Side-chain changes in a minibinder against a response regulator receiver domain

The target was a response regulator receiver domain-containing protein.

Target sequence: MSVQPVALLVEDDALLVLQIEDEFTDAGFEIYSALHGTAAIAEIDSDPTQFFCLVTDIRLGTPIDGWAVARHARLKSPEIIVVYITGDSSAAWKTEGVPDSILLNKPLWPGQLSAVVIDLVNKRNQVA

Starting binder sequence: SAEKRRRRDELKPLAYQELRGFAREAARYFERLAAVPPGSPEALEIIRELRAYKEEYERHANPSLIEWHELLIELEAEQ

Predicted starting complex, target first:
């Protein structure tokens, strides 16, 4: 019996949610999607170790933004992979981004996000 | 609610068809992007065209995608 790695996606754009879910499923990952930061934090708190990766849009339209979600995720799961996605350039990533995170600009190329995540997982697994 | 979760699940295959329709046309933009230097004026214009296409696609999206997304919002708010 195998356990598929589970990613948490925080994104409120319908087409992007479907795109990322499709690409992650094709790559062999399970994915749980939350539209807003409050729901994302609640899911992290329910089982902090369930997610190997967080993908979050920075701007979520609520007081809890992607920066806050990622900080919470790293507090609860220090080794979680963090990828931010943004529709504009954000100099704030240099100061607000959690350590060892990745920032990707929209539009996301087909397969771009899953390839980045796979590469990060492979780099982690090279340590042994 | 159980009714909303059932409707969401019924709509997801139709919403996925909308994604496939968008992706088929978007692929032409990405093929054009692959043929020009990254960051070039040509690449930036193609990105602008794709962004405009996505916005237009969303304005005319099939009601199934819109309803599916609205159900996601409602169900999340119930948590």
């Amino acid at each position: 019996m195998s356990v598929q790695p589970v990613a948490l996606l925080v994104e409120d754009d319908a087409l992007l949610v479907l795109q990322i879910e499709d690409e992650f499923t094709d790559a062999g990952f399970e994915i749980y999607s939350a539209l807003h930061g409050t729901a994302a934090i609640a899911e992290i708190d329910s089982d902090p170790t369930q997610f190997f990766c967080l993908v979050t849009d920075i701007r979520l339209g609520t007081p809890i933004d992607g920066w806050a979600v990622a900080r919470h995720a790293r507090l609860k799961s220090p080794e979680i992979i963090v990828v931010y996605i943004t529709g504009d350039s954000s100099a704030a990533w240099k100061t607000e981004g959690v350590p060892d995170s990745i920032l990707l600009n929209k539009p996301l190329w087909p397969g771009q996000l899953s390839a980045v995540v796979i590469d990060l997982v492979n780099k982690r697994n090279q340590v042994a | 609610s159980a009714e909303k979760r059932r409707r969401r699940d019924e709509l997801k295959p139709l919403a996925y068809q909308e994604l496939r329709g968008f992706a088929r046309e978007a692929a032409r933009y990405f093929e054009r992007l692959a043929a020009v230097p990254p960051g070039s004026p040509e690449a930036l214009e193609i990105i602008r065209e794709l962004r405009a296409y996505k916005e237009e696609y969303e304005r005319h999206a099939n009601p199934s995608l819109i309803e599916w997304h609205e159900l996601l919002i409602e169900l999340e708010a119930e948590q």

All structures and binding outcomes described here were computed, and none was measured.

The first mutant changed the binder's leucine 50 and histidine 69 to tyrosine. Leu50 had rested on target Pro107, while His69 had touched target Ala14 and hydrogen-bonded to the backbone of Asp12. The predicted effect on binding was strongly unfavorable. No reliable complex emerged, so crowding by the larger rings was only a possible explanation.

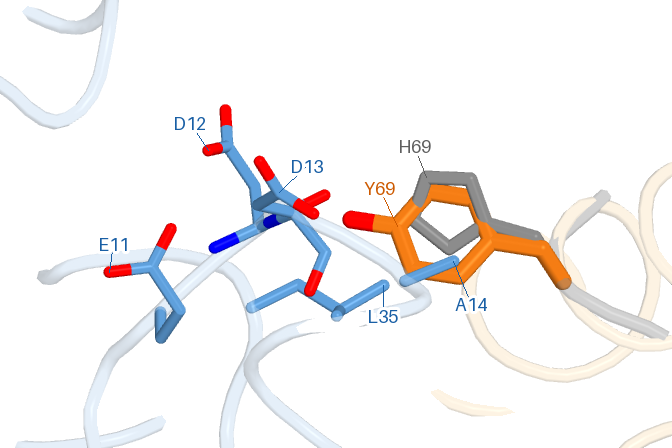
Histidine 69 to tyrosine, overlaid on the earlier pose, with the old side chain gray, the new one orange and target Glu11, Asp12, Asp13, Ala14 and Leu35 blue. Only one of the repeated predictions is pictured each time, with dashes for its possible hydrogen bonds; a bond that most other predictions lack is treated as absent in the text.

The second mutant changed phenylalanine 30 to leucine, isoleucine 47 to phenylalanine and lysine 54 to asparagine. Phe30 had covered the target loop from Pro107 to Pro110, Ile47 had touched Pro107, and Lys54 had met target Leu15 and formed a salt bridge with Asp13. In the model, these changes greatly decreased binding. The binder could not be placed with confidence; a poorer fit to the loop or the missing charge may have contributed.

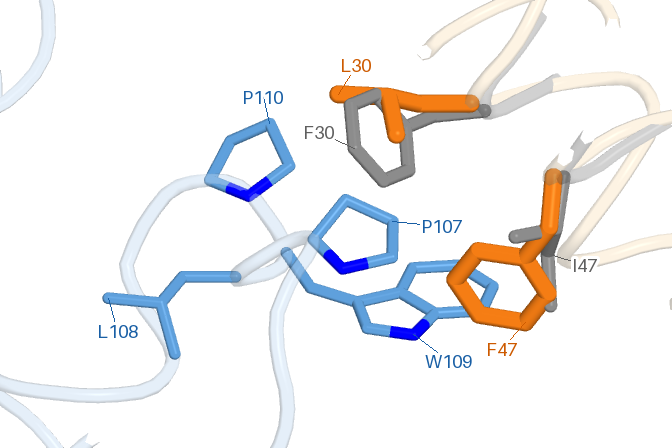
Phenylalanine 30 to leucine and isoleucine 47 to phenylalanine, overlaid on the earlier pose beside target Pro107 to Pro110.

The third mutant changed leucine 19 to arginine and arginine 20 to histidine. Leu19 had lain against target Leu15, Leu18 and Gln19, and Arg20 had grazed Asp22. This mutant was predicted to lose affinity. Arg19 kept the leucine's contacts and added a salt bridge to target Asp22, while binder Tyr16 left Asp22 to hydrogen-bond with Glu21. These contacts did not readily explain the loss.

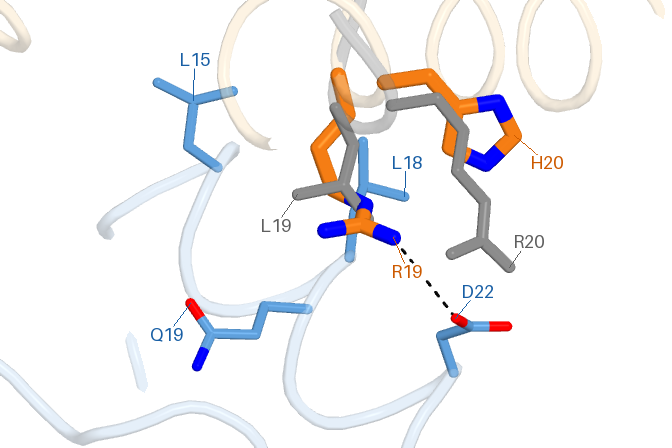
Leucine 19 to arginine and arginine 20 to histidine, with target Leu15, Leu18, Gln19 and Asp22.

The fourth mutant changed phenylalanine 22 to leucine and arginine 51 to methionine. Phe22 had pressed on target Leu15, whereas Arg51 had only brushed Lys106. Relative to the best design so far, still the starting one, the computed interaction was far weaker. There was no dependable structure, but leucine may have covered target Leu15 less well than the ring.

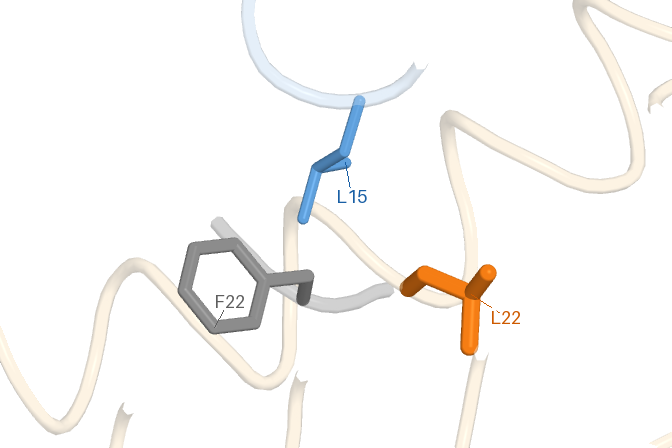
Phenylalanine 22 to leucine, beside target Leu15.

The fifth mutant changed lysine 12 to histidine and glycine 21 to valine, both in the binder's first helix. Lys12 had formed a salt bridge with target Glu21, and Gly21 had made no lasting contact. The predicted effect was favorable, and both changes were carried forward. His12 hydrogen-bonded to target Glu21 and also leaned on Leu18. Val21 stayed clear of the target, but replacing a flexible glycine may have steadied the helix, so either change could have helped.

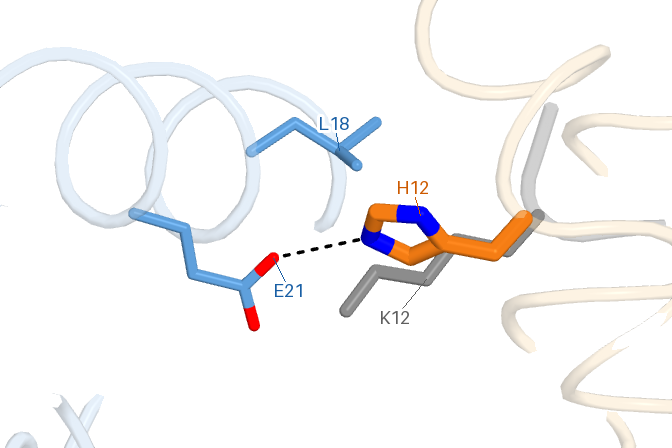
Lysine 12 to histidine, with target Leu18 and Glu21.

The sixth mutant changed leucine 19 to tyrosine, tryptophan 68 to histidine and glutamate 76 to isoleucine. Leu19 had touched target Leu18 and Gln19, and Trp68 target Ala14 and Leu18. Glu76 had lain against target Ala34, Leu35 and Ala39, hydrogen-bonding to Leu35 and His36. Modelled binding decreased sharply. No trustworthy pose was found, although isoleucine could not have supplied those hydrogen bonds and histidine offered less nonpolar surface than tryptophan.

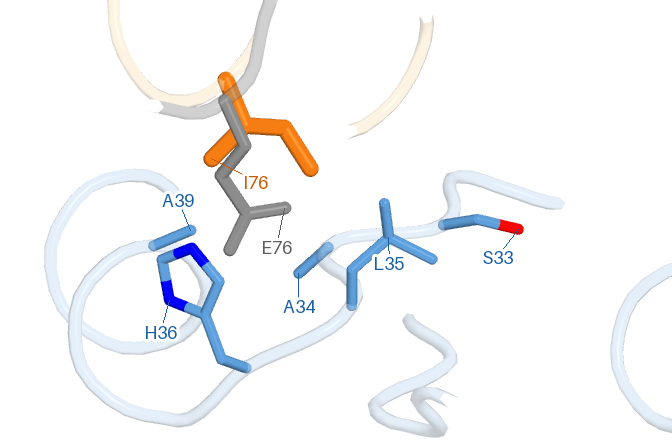
Glutamate 76 to isoleucine, with target Ala34, Leu35, His36 and Ala39.

The seventh mutant changed leucine 19 to arginine and phenylalanine 22 to histidine. Between them, the old residues had covered Leu15, Leu18 and Gln19 on a target helix. The mutant was predicted to lose much of its affinity. Its placement was uncertain, but the more polar pair may have suited the target's leucines poorly.

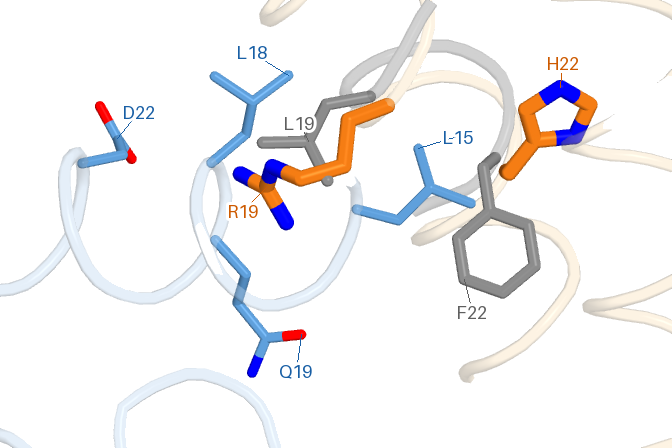
Leucine 19 to arginine and phenylalanine 22 to histidine, with target Leu15, Leu18, Gln19 and Asp22.

The eighth mutant changed histidine 12 to tyrosine, glutamate 58 to glutamine and leucine 65 to lysine. His12 had engaged target Leu18 and Glu21. Glu58 and Leu65 had both touched target Leu15, with Glu58 near the similarly charged Asp13. Against the best design so far, the predicted interaction was much weaker. No convincing complex formed in the model; the cost of burying lysine against target Leu15 was one plausible cause.

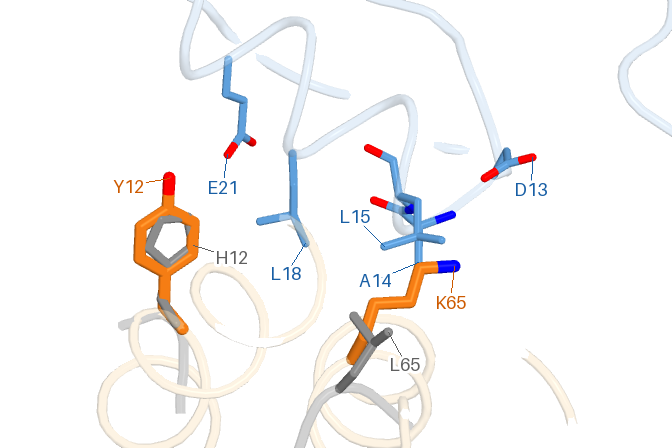
Histidine 12 to tyrosine and leucine 65 to lysine, overlaid on the earlier pose near target Leu15, Leu18 and Glu21.

The ninth mutant changed tyrosine 16 to arginine, leucine 19 to tyrosine and lysine 54 to serine. Tyr16 had hydrogen-bonded to target Asp22, Leu19 had touched target Leu18 and Gln19, and Lys54 had paired with target Asp13 and touched Leu15. The computed effect on binding was favorable, and all three changes were kept. Arg16 formed salt bridges with target Glu21 and Asp22, and binder Arg20 now paired with Asp22 too. Tyr19 spread across target Leu15, Leu18, Gln19 and Asp22. Better charge matching and broader packing probably outweighed the losses: Ser54 only skimmed target Leu15, giving up the salt bridge, and His12 left target Leu18.

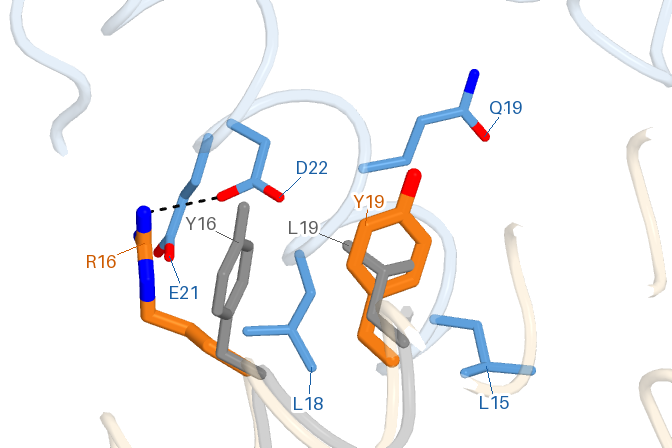
Leucine 19 to tyrosine and tyrosine 16 to arginine, with target Leu15, Leu18, Gln19, Glu21 and Asp22.

The tenth mutant changed tyrosine 19 to arginine and tyrosine 57 to methionine. Tyr19 had spanned the target helix from Leu15 to Asp22, and Tyr57, in the binder's second helix, had rested on Leu15. According to the model, binding decreased. Arg19 retained most of the packing and formed a salt bridge with target Asp22, but Met57 made no stable contact. Reduced cover over target Leu15 was a likely contributor.

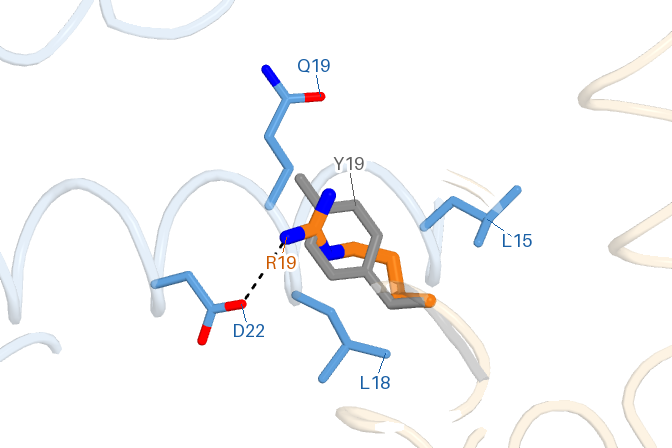
Tyrosine 19 to arginine, with target Leu15, Leu18, Gln19 and Asp22.

The eleventh mutant changed tyrosine 19 to leucine and tyrosine 57 to methionine, removing the same rings from around target Leu15. It suffered a large loss of predicted affinity and gave no reliable pose. Since it differed from the tenth only at position 19, leucine appeared worse than arginine in this setting, perhaps because it could not engage target Asp22.

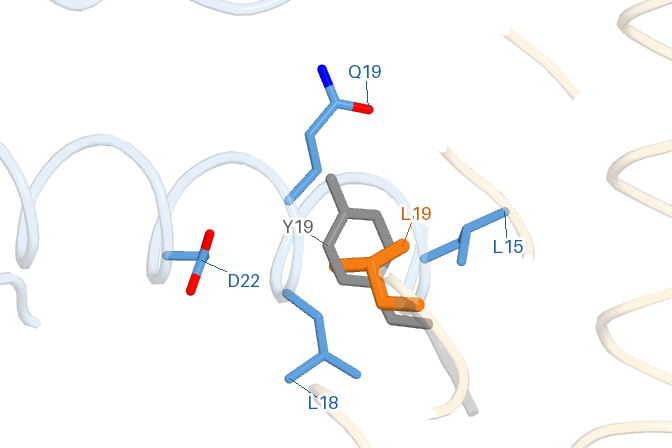
Tyrosine 19 to leucine, with target Leu15, Leu18, Gln19 and Asp22.

The twelfth mutant changed tyrosine 19 to arginine, glutamate 45 to alanine and tyrosine 57 to methionine. Both tyrosines had touched target Leu15, while Glu45 had lain outside the interface. The modelled interaction was weaker than in the best design so far. Arg19 again paired with target Asp22, Ala45 and Met57 held no contact, and binder Arg16 lost its bridge to target Glu21. The resemblance to the tenth mutant suggested that Ala45 mattered little.

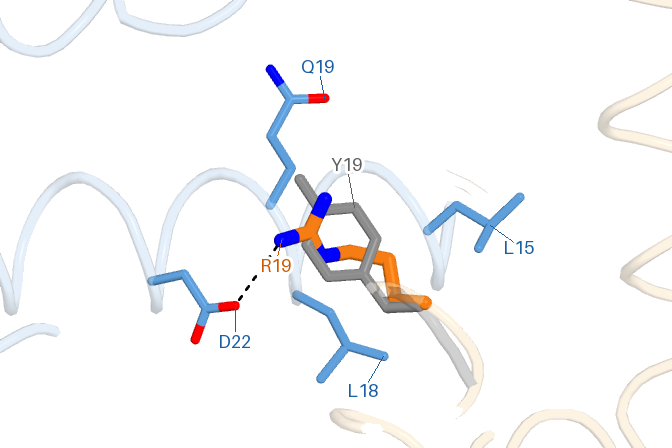
Tyrosine 19 to arginine, facing target Leu15, Leu18, Gln19 and Asp22.

The thirteenth mutant changed histidine 12 to lysine, arginine 51 to glutamate and glutamate 76 to aspartate. His12 had hydrogen-bonded to target Glu21, Arg51 had grazed target Gly87, and Glu76 had bonded to the target backbone at Leu35 and His36. The predicted effect was unfavorable. Lys12 formed a salt bridge with target Glu21, and Glu51 found no partner. Asp76 hydrogen-bonded to target His36 but lost the backbone bonds, possibly because it was one carbon too short.

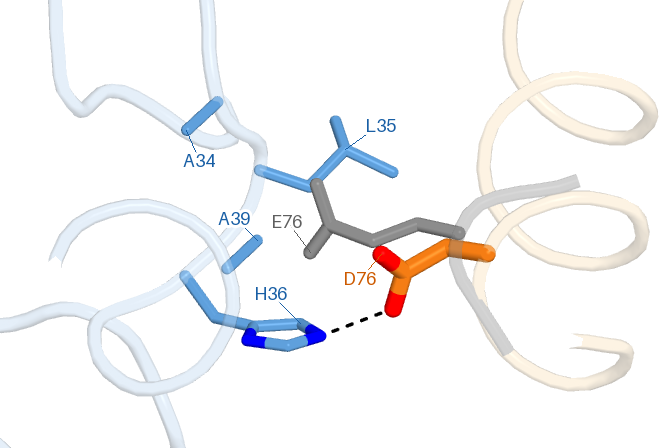
Glutamate 76 to aspartate, with target Ala34, Leu35, His36 and Ala39.

The fourteenth mutant changed phenylalanine 22 to tyrosine and glutamate 76 to valine. Phe22 had sat on target Leu15, and Glu76 had held the target backbone at Leu35 and His36. In the model, binding decreased greatly. Tyr22 still touched target Leu15, although binder Leu65 no longer did. Val76 met target Leu35 and His36 without hydrogen bonds, which may have left backbone groups unsatisfied.

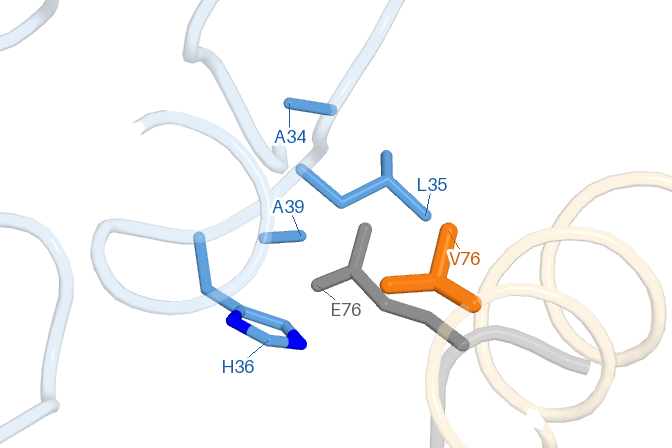
Glutamate 76 to valine, with target Ala34, Leu35, His36 and Ala39.

The fifteenth mutant changed serine 54 to aspartate and tyrosine 57 to methionine. Ser54 had scarcely reached target Leu15, whereas Tyr57 had packed against it. The mutant was predicted to lose affinity. Asp54 put a negative charge near target Asp13, and Met57 again fell away from Leu15, so repulsion, lost packing or both could have been responsible.

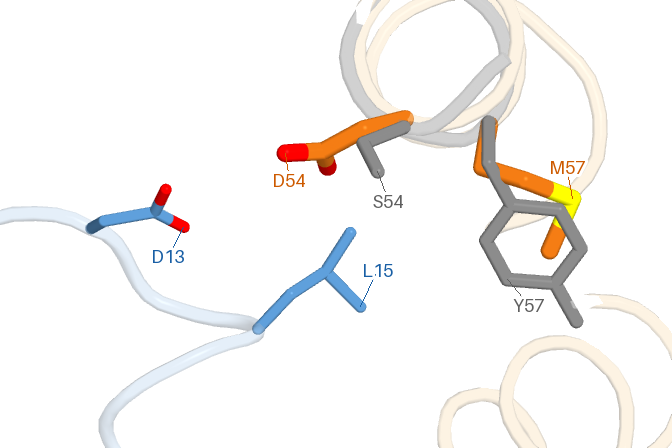
Serine 54 to aspartate and tyrosine 57 to methionine, with target Asp13 and Leu15.

The sixteenth mutant changed tyrosine 19 to glutamine and phenylalanine 22 to tyrosine. Both old rings had touched target Leu15, with Tyr19 also reaching Leu18, Gln19 and Asp22. The computed interaction was about as strong as in the best design so far, and neither change was adopted. Gln19 kept all those contacts except Asp22, which binder Arg16 now packed against, and Tyr22 stayed on target Leu15. Tyr22 thus seemed tolerable, pointing to Val76 as the likelier problem in the fourteenth mutant.

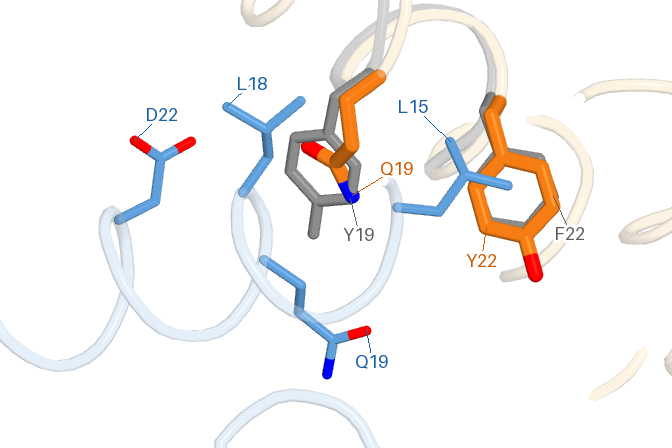
Tyrosine 19 to glutamine and phenylalanine 22 to tyrosine, with target Leu15, Leu18, Gln19 and Asp22.

The best design overall was the ninth mutant, which carried His12, Arg16, Tyr19, Val21 and Ser54. It had a confidently modelled interface and was predicted to bind far better than the starting design.

Final binder sequence: SAEKRRRRDELHPLARQEYRVFAREAARYFERLAAVPPGSPEALEIIRELRAYSEEYERHANPSLIEWHELLIELEAEQ

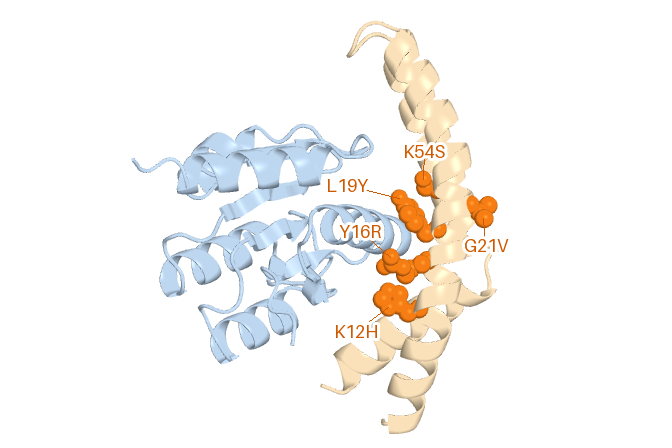
The final complex, with the target pale blue, the binder pale orange and side chains that differ from the start as orange spheres.

Because changes came in groups, the preferences at single positions remained inferences. The predictions favored a binder that surrounded target Leu15 and Leu18 with aromatic residues at 22, 57 and 68, leucine at 65, and a long, uncharged polar side chain such as tyrosine at 19. Beside that patch, they favored His12, Arg16 and Arg20 facing the target's acidic Glu21 and Asp22. The binder's nonpolar Phe30, Leu33, Ala34, Ile47 and Leu50 covered the target loop from Pro107 to Pro110, its Leu72 and Ile73 met target Leu35, and its His69 and Glu76 hydrogen-bonded to the target backbone. The predictions disfavored designs that removed the rings at 22 or 57, put a charge at 65, placed an acid at 54 near target Asp13, or replaced Glu76 with a shorter or nonpolar side chain.